Designing a minibinder against a PIN domain-containing protein

A tyrosine sits on one of the target's helices, with nonpolar side chains and acidic glutamates for neighbours. It marks the site addressed here on a PIN domain-containing protein from a Micrarchaeota archaeon.

The target sequence is: MYFLDTYAMIEYLRGNRKAEKIIENGDFCTSDYQLMELYYISLREQGENRAEEYFEAFAIAKVSIPERTLKNAMKMRLEFQNKGKNISYVDAIGYAYSLENGMEFVTGDAAFAGLGNVENISR

The helical, 93-residue minibinder starts as: MSEEEEKLVEELIEKAKNILKDIREGKSASKLYEQLKEVIKVRSKLGGLFNGLVLKVFKVIKELEEGKISREEAAERMENLIEEVKEIKKALQ

The predicted pose of the binder on its target:
Amino acid sequence: MYFLDTYAMIEYLRGNRKAEKIIENGDFCTSDYQLMELYYISLREQGENRAEEYFEAFAIAKVSIPERTLKNAMKMRLEFQNKGKNISYVDAIGYAYSLENGMEFVTGDAAFAGLGNVENISR
Amino acid sequence: MSEEEEKLVEELIEKAKNILKDIREGKSASKLYEQLKEVIKVRSKLGGLFNGLVLKVFKVIKELEEGKISREEAAERMENLIEEVKEIKKALQ
């Protein structure tokens, strides 16, 4: 099962073949935090009508993030920062949730390179 | 698969057929996205089943709107998606 970060959803919408294979052939989820980012980027770049359509398409697989996961995500973000890797709050949340639930975290961020539960979809 | 789930899958097929019909009739992308909402409503009652269907339908509408595929190609892809759902339903019985 895959957890989609915001980059994964954007790359799917752009026609990235790796993202298409993962999303169309597998079970996936995401959260309100990633959807919030997707909506903002889509709103900024393509306008409200498109942002609504993209949000609604991916919201079908929304999961709730427990409070403990949010706290663990922030601890993990600090650990990344201590190793010289700056990841966003939203990426930390998706990564933490993925680890806690035995999921593959789908991202393009090099900060996650080499981690066993990460599916990297860089261009 | 329960009797209720079977009825929901049949409704899902019906909603997807409405999109196919609207594509063939030359309806706007706005109308097709409105019809996608009906697919999403039915799918939401099925739990995690058919997650990929919504995004595949969404991509047909998006690519049609962007001029990447013709209405004939969009209709063919919708036909294939509807058949895929029917085959999954049969396999789950």

All structures and binding effects below come from computation rather than measurement. Each trial makes substitutions in the best binder so far, called the baseline, and is compared with it.

1. Is predicted binding lower or higher after L55W+K62I? Lower. On the binder's third helix, Leu55 nestles among the target's Tyr12, Ile23, Phe28, Ala57 and Phe58, while its backbone hydrogen-bonds to Tyr12. Binder Lys62 hydrogen-bonds to the backbone of target Leu13 and lies against target Tyr54. The variant has no reliable placement, so its contacts are unknown. Tryptophan may be too bulky, and isoleucine cannot make lysine's side-chain hydrogen bond. The baseline stays.

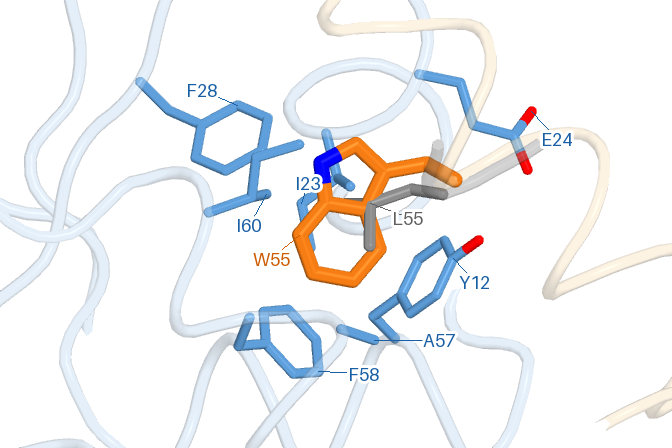
L55W is shown with the old side chain gray, the new one orange and target residues blue, including Tyr12, Ile23 and Phe28. Each close-up shows one of several predicted models, with close polar atoms joined by dashes; the text goes by what most predictions agree on, which may be fewer bonds.

2. Would you agree that L55M makes a better binder than the baseline? You should, as it is predicted to bind far better. Met55 keeps all of leucine's contacts and also reaches target Ile60. Elsewhere, binder Asn51 now meets target Gly26, and binder Phe58 meets target Tyr12. A flexible, unbranched side chain probably fits this nonpolar patch more comfortably. L55M is carried forward.

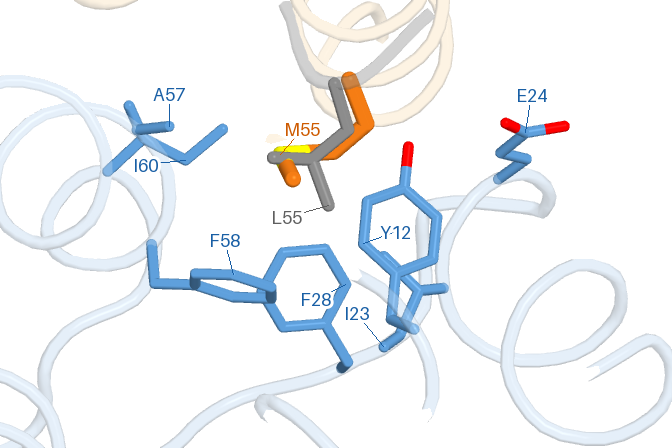
L55M is shown among target Tyr12, Ile23, Phe28, Ala57, Phe58 and Ile60.

3. Could you tell me whether M55V+K59L+E65Q improves affinity? No, predicted affinity drops sharply. Besides shortening Met55, these third-helix substitutions remove the charges behind the salt bridges from binder Lys59 to target Glu20 and Glu24, and from binder Glu65 to target Arg50. No dependable complex emerges, and the costs of lost reach and lost charge cannot be separated.

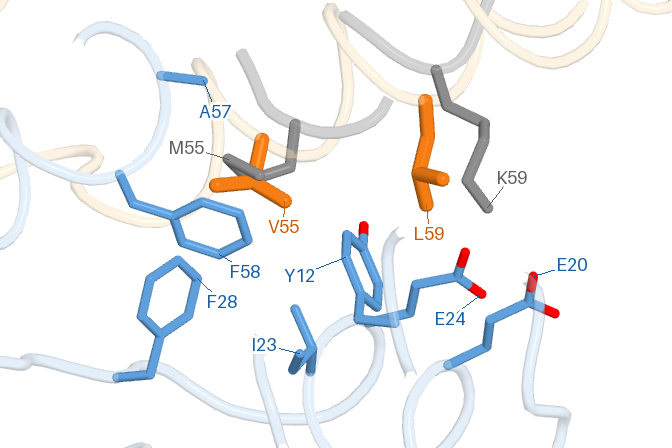
M55V and K59L appear near target Tyr12, Glu20, Glu24 and Phe28.

4. Does K37A+V54M+M55P lower or raise modelled binding? It lowers it greatly. In the baseline, Lys37 on the second helix touches target Glu56, and Val54 on the third touches target Ile60. The variant's position is uncertain. Proline is a plausible culprit, since it lacks methionine's reach and can distort a helix, but the other substitutions may contribute.

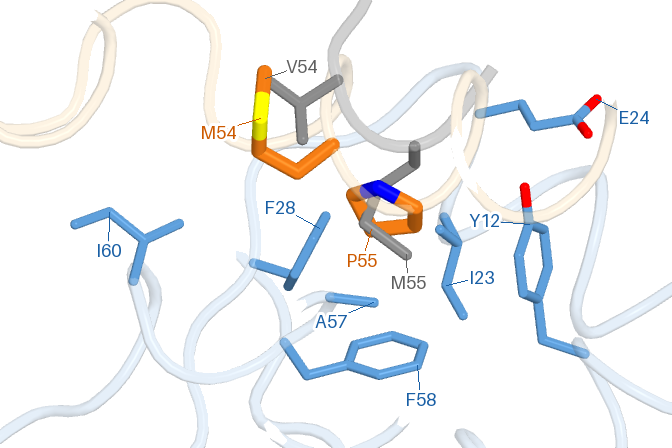
M55P and V54M appear with target Tyr12, Phe28, Ala57 and Ile60.

5. Suppose someone claims that Y33N+G48Q+F58N beats the baseline; do you agree? Disagree, for it is predicted to bind far worse. Binder Tyr33 ordinarily rests on target Glu53, the binder's loop residue Gly48 grazes target Gly26, and binder Phe58 covers target Tyr12, Leu13, Tyr54 and Ala57. Exchanging rings for small, polar asparagines probably sacrifices packing, though the variant cannot be placed well enough to check.

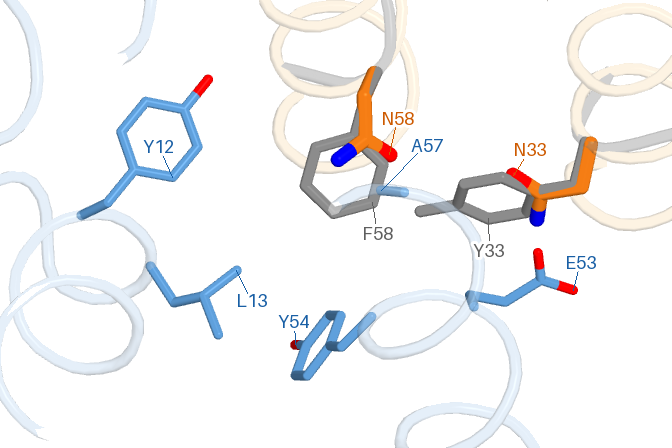
F58N and Y33N, with the variant laid onto the earlier design's pose, appear beside target Tyr12, Leu13, Glu53, Tyr54 and Ala57.

6. Would you say that R43E+V54A improves affinity? No, computed affinity falls steeply. The binder's Arg43, on the second helix, and Val54 both lean on target Ile60 in the baseline. Alanine offers less nonpolar surface, and glutamate brings negative charge toward an acidic site. Either could matter, but there is no trustworthy structure to consult.

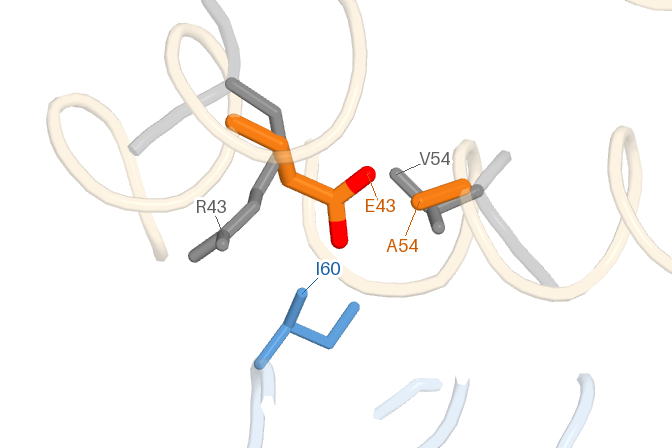
R43E and V54A are shown with target Ile60.

7. Is binding expected to be lower or higher after Y33L+K37E? Lower. On the binder's second helix, Leu33 still touches target Glu53, but Glu37 puts a negative charge beside target Glu56, where lysine had rested. Binder Phe58 also loses touch with target Tyr12. Repulsion is a reasonable explanation, although losing the tyrosine ring may count too.

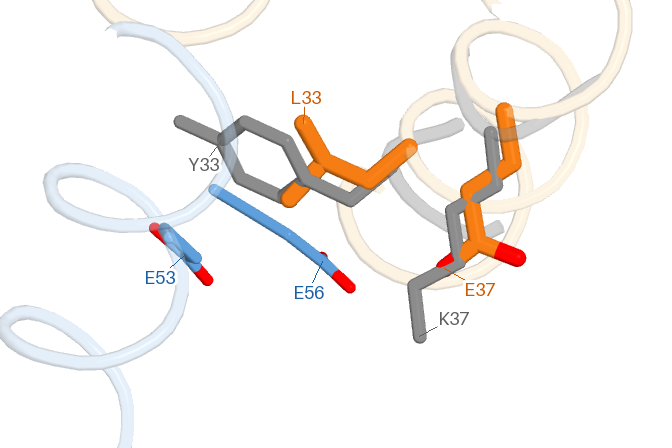
Y33L and K37E are shown with target Glu53 and Glu56.

8. Do you agree or disagree that E34S+F58L is a better binder than the baseline? Agree, it binds better in the prediction. Binder position 34, on the second helix, has no lasting target contact before or after. Binder Leu58 keeps target Tyr54 but gives up the ring's contacts with Tyr12, Leu13 and Ala57. Meanwhile, binder Tyr33 gains target Arg50, and binder Lys37 forms a salt bridge with target Glu53. The smaller leucine may let the second helix settle more favorably, though neither substitution is tested alone. Both are carried forward.

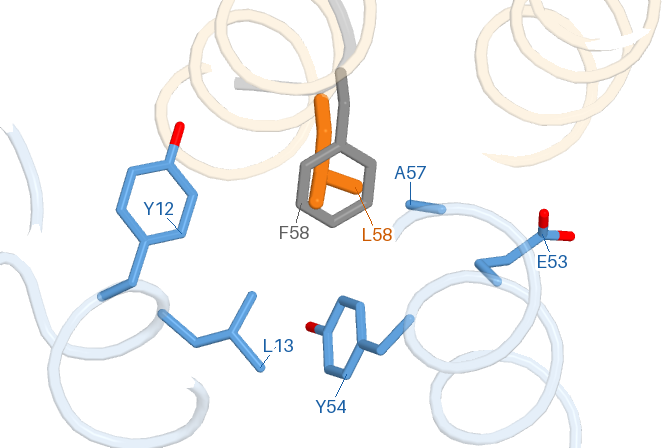
F58L is shown near target Tyr12, Leu13, Glu53, Tyr54 and Ala57.

9. Can you tell whether N51Y+V54Y+K62T improves affinity? No, predicted affinity drops a long way. On the binder's third helix, Tyr51 keeps asparagine's contacts with target Gly26 and Ile60, adds Phe28 and Ala61, and hydrogen-bonds to the Ala61 backbone. Binder Tyr54 touches target Ala57 and Ile60, as valine did. However, binder Thr62 loses the hydrogen bond to target Leu13, and the binder's Tyr33, Ile40 and Leu58 part from target Arg50, Ile60 and Tyr54, respectively. Despite a new salt bridge from binder Glu66 to target Arg50, the added bulk may be prying the interface open.

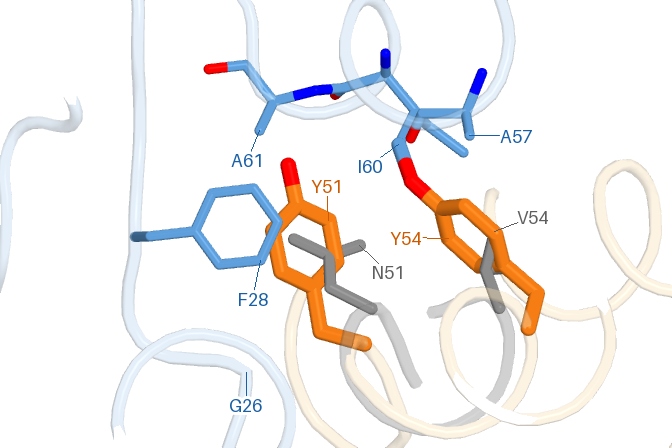
N51Y and V54Y appear with target Gly26, Phe28, Ala57, Ile60 and Ala61.

10. Is modelled binding lower or higher after V9I? Neither; it is essentially the same. This position on the binder's first helix makes no sustained contact with the target as either valine or isoleucine. The baseline keeps valine.

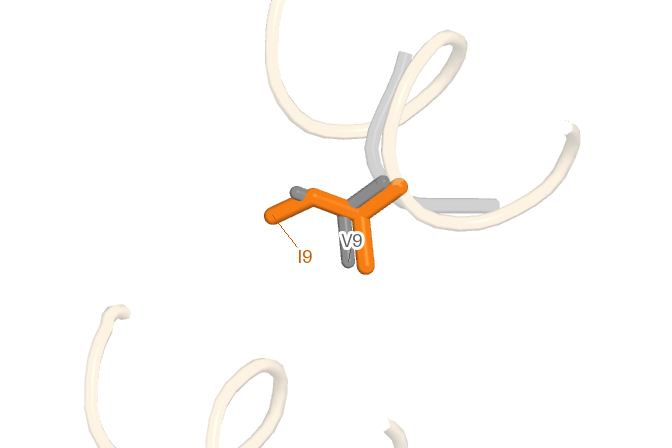
V9I is shown, with no target residue close enough to draw.

11. Would you accept the claim that V54W+K62S outdoes the baseline? You should not, as it is predicted to bind far worse. Binder Trp54 loses valine's hold on target Ala57 and Ile60, perhaps because it cannot fit there. Binder Ser62 only brushes target Tyr54 and no longer bonds to target Leu13. Binder Tyr33 and Asn51 also lose packing, while binder Leu58 gains target Ala57 and binder Glu66 pairs with target Arg50. As in trial 9, enlarging position 54 and shortening position 62 cannot be judged separately.

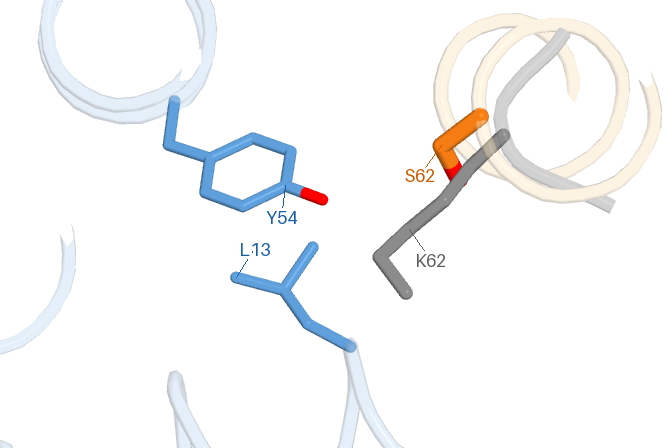
K62S is shown with target Leu13 and Tyr54.

12. May I ask whether V54D improves affinity? No, computed affinity drops heavily. Binder Asp54 hardly reaches target Ile60 and leaves target Ala57. The binder's Arg43 and Asn51 lose Ile60 too, although its Ser44 and Ile40 pick up Ile60 and Ala57, respectively. This lone substitution suggests that a charged group, which is costly to strip of water, suits this nonpolar spot poorly.

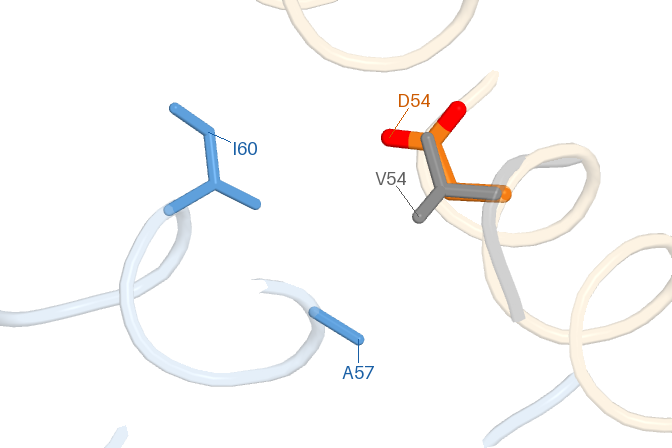
V54D is shown with target Ala57 and Ile60.

13. Does predicted binding go down or up with S30D+R43K+L53P? Up. On the binder's second helix, Asp30 forms a salt bridge with target Arg50 where serine had no regular partner, while Lys43 touches target Ile60 more lightly than arginine did. Binder position 53, on the third helix, stays out of contact. Binder Ile40 and Leu58 both gain target Ala57, and binder Asn51 hydrogen-bonds to the backbone of target Gly26. The salt bridge is an appealing explanation, but proline might also adjust the start of its helix. All three substitutions are carried forward.

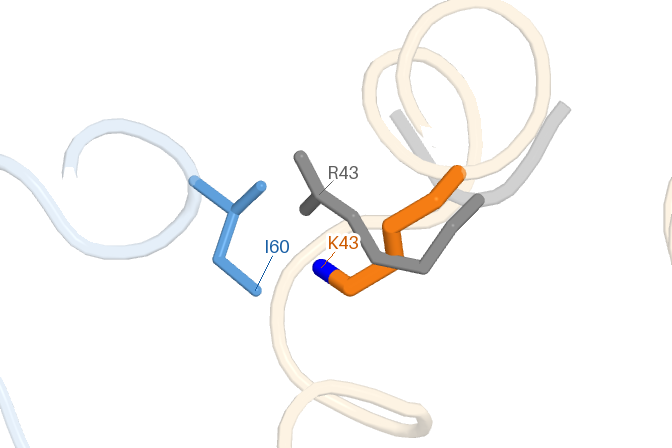
R43K is shown with target Ile60.

14. If I claim that G52R+K59L is a better binder than the baseline, do you agree? Disagree; its modelled binding is worse. On the binder's third helix, Arg52 lies against target Glu24 and hydrogen-bonds to its backbone, where glycine only skimmed the surface. Binder Leu59 still touches target Tyr12 but loses lysine's hydrogen bond to that backbone and its salt bridge with target Glu20. Binder Asn51 also leaves target Gly26. These losses seem to outweigh the gains, which include binder Leu58 reaching target Leu13 and binder Glu63 escaping the like charge of Glu20.

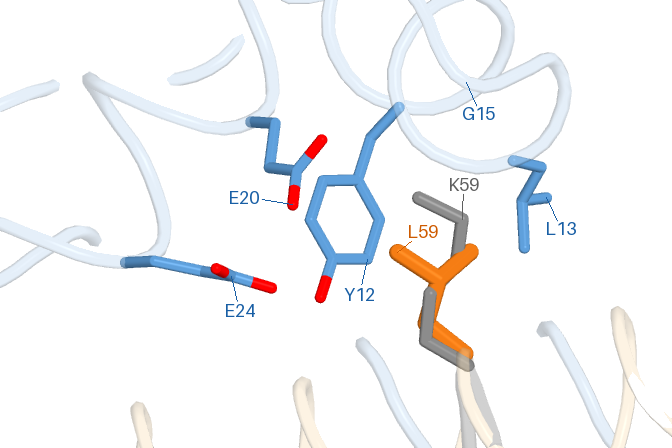
K59L appears near target Tyr12, Leu13, Gly15, Glu20 and Glu24.

15. Could you say whether Q35D improves affinity? No, predicted affinity is steady. Although binder position 35 lies on the second helix, neither glutamine nor aspartate engages the target consistently, so the new charge probably has little to act on. The substitution is not kept.

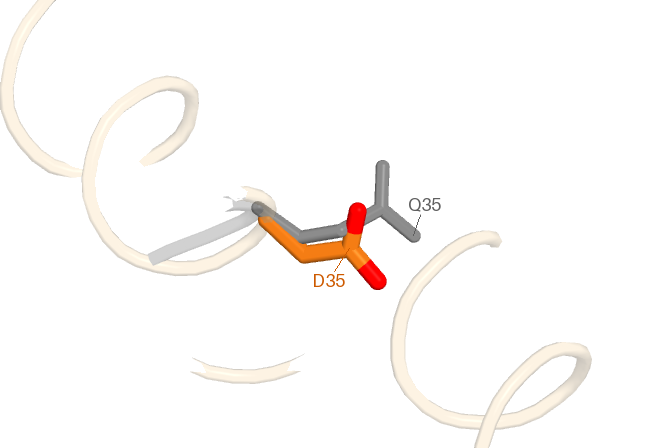
Q35D is shown, with no target residue near enough to include.

16. Is computed binding lower or higher after E4K+I88M? Neither; it is about equal. These positions lie on the binder's first and fourth helices, without persistent target contacts before or after. The baseline is unchanged.

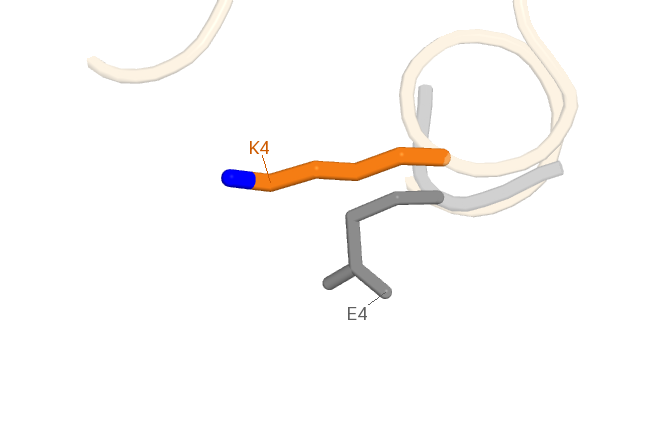
E4K is shown, with no target residue within drawing range.

17. Would you agree that Y33K improves on the baseline? You should disagree, as it is predicted to bind far worse. Binder Tyr33 lies against target Arg50 and Glu53, whereas lysine finds no stable partner. The binder shifts, breaking the salt bridges from its Asp30 to target Arg50 and its Lys37 to target Glu53, and separating its Ile40 from target Ile60. The ring seems to provide a supporting surface that a flexible, charged chain cannot.

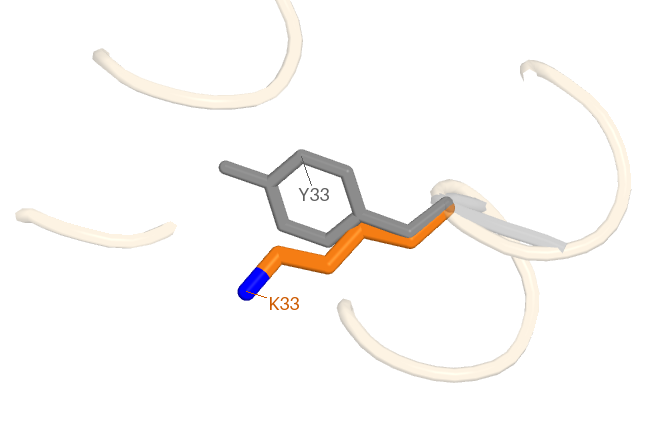
Y33K is shown with the old binder laid onto the new pose and no target residue close enough to draw.

The best design overall carries S30D+E34S+R43K+L53P+L55M+F58L. It is predicted to bind far better than the starting design, and its interface is modelled with confidence.

Its sequence is: MSEEEEKLVEELIEKAKNILKDIREGKSADKLYSQLKEVIKVKSKLGGLFNGPVMKVLKVIKELEEGKISREEAAERMENLIEEVKEIKKALQ

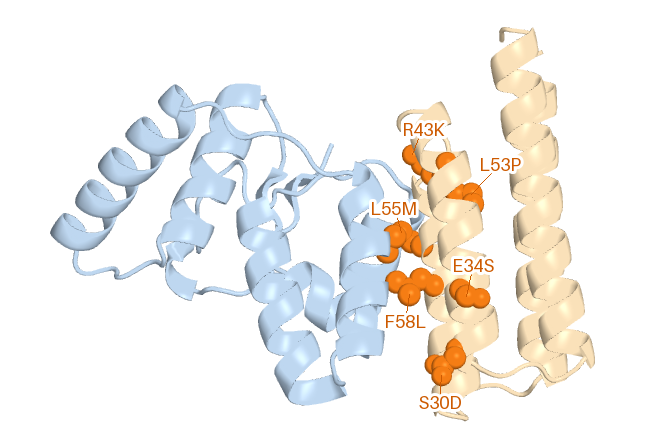
The final complex shows the target in pale blue and the binder in pale orange, with side chains that differ from the start as orange spheres.

What, then, does this target want? The predictions favor a closely fitted nonpolar centre on the binder's third helix. Methionine at 55, against target Tyr12, Ile23, Phe28, Ala57 and Phe58, has the clearest support. Beside it, compact binder Val54 covers target Ile60 with help from binder Ile40, and leucine at 58 suffices against target Tyr54 and Ala57.

Around that centre, the predictions favor complementary polar groups. The binder's Asn51, Lys59 and Lys62 hydrogen-bond to the target backbone at Gly26, Tyr12 and Leu13, respectively. Its Lys37 and Lys59 pair with target Glu53 and Glu20, its Asp30 and Glu65 pair with target Arg50, and its Tyr33 rests on Arg50 and Glu53.

The predictions most directly disfavor aspartate at binder position 54 and lysine at 33. Less certainly, because these substitutions come in combinations, they argue against large rings or alanine at 54, tryptophan, valine or proline at 55, asparagine at 33 or 58, glutamate at 37 or 43, and giving up the lysines at 59 and 62.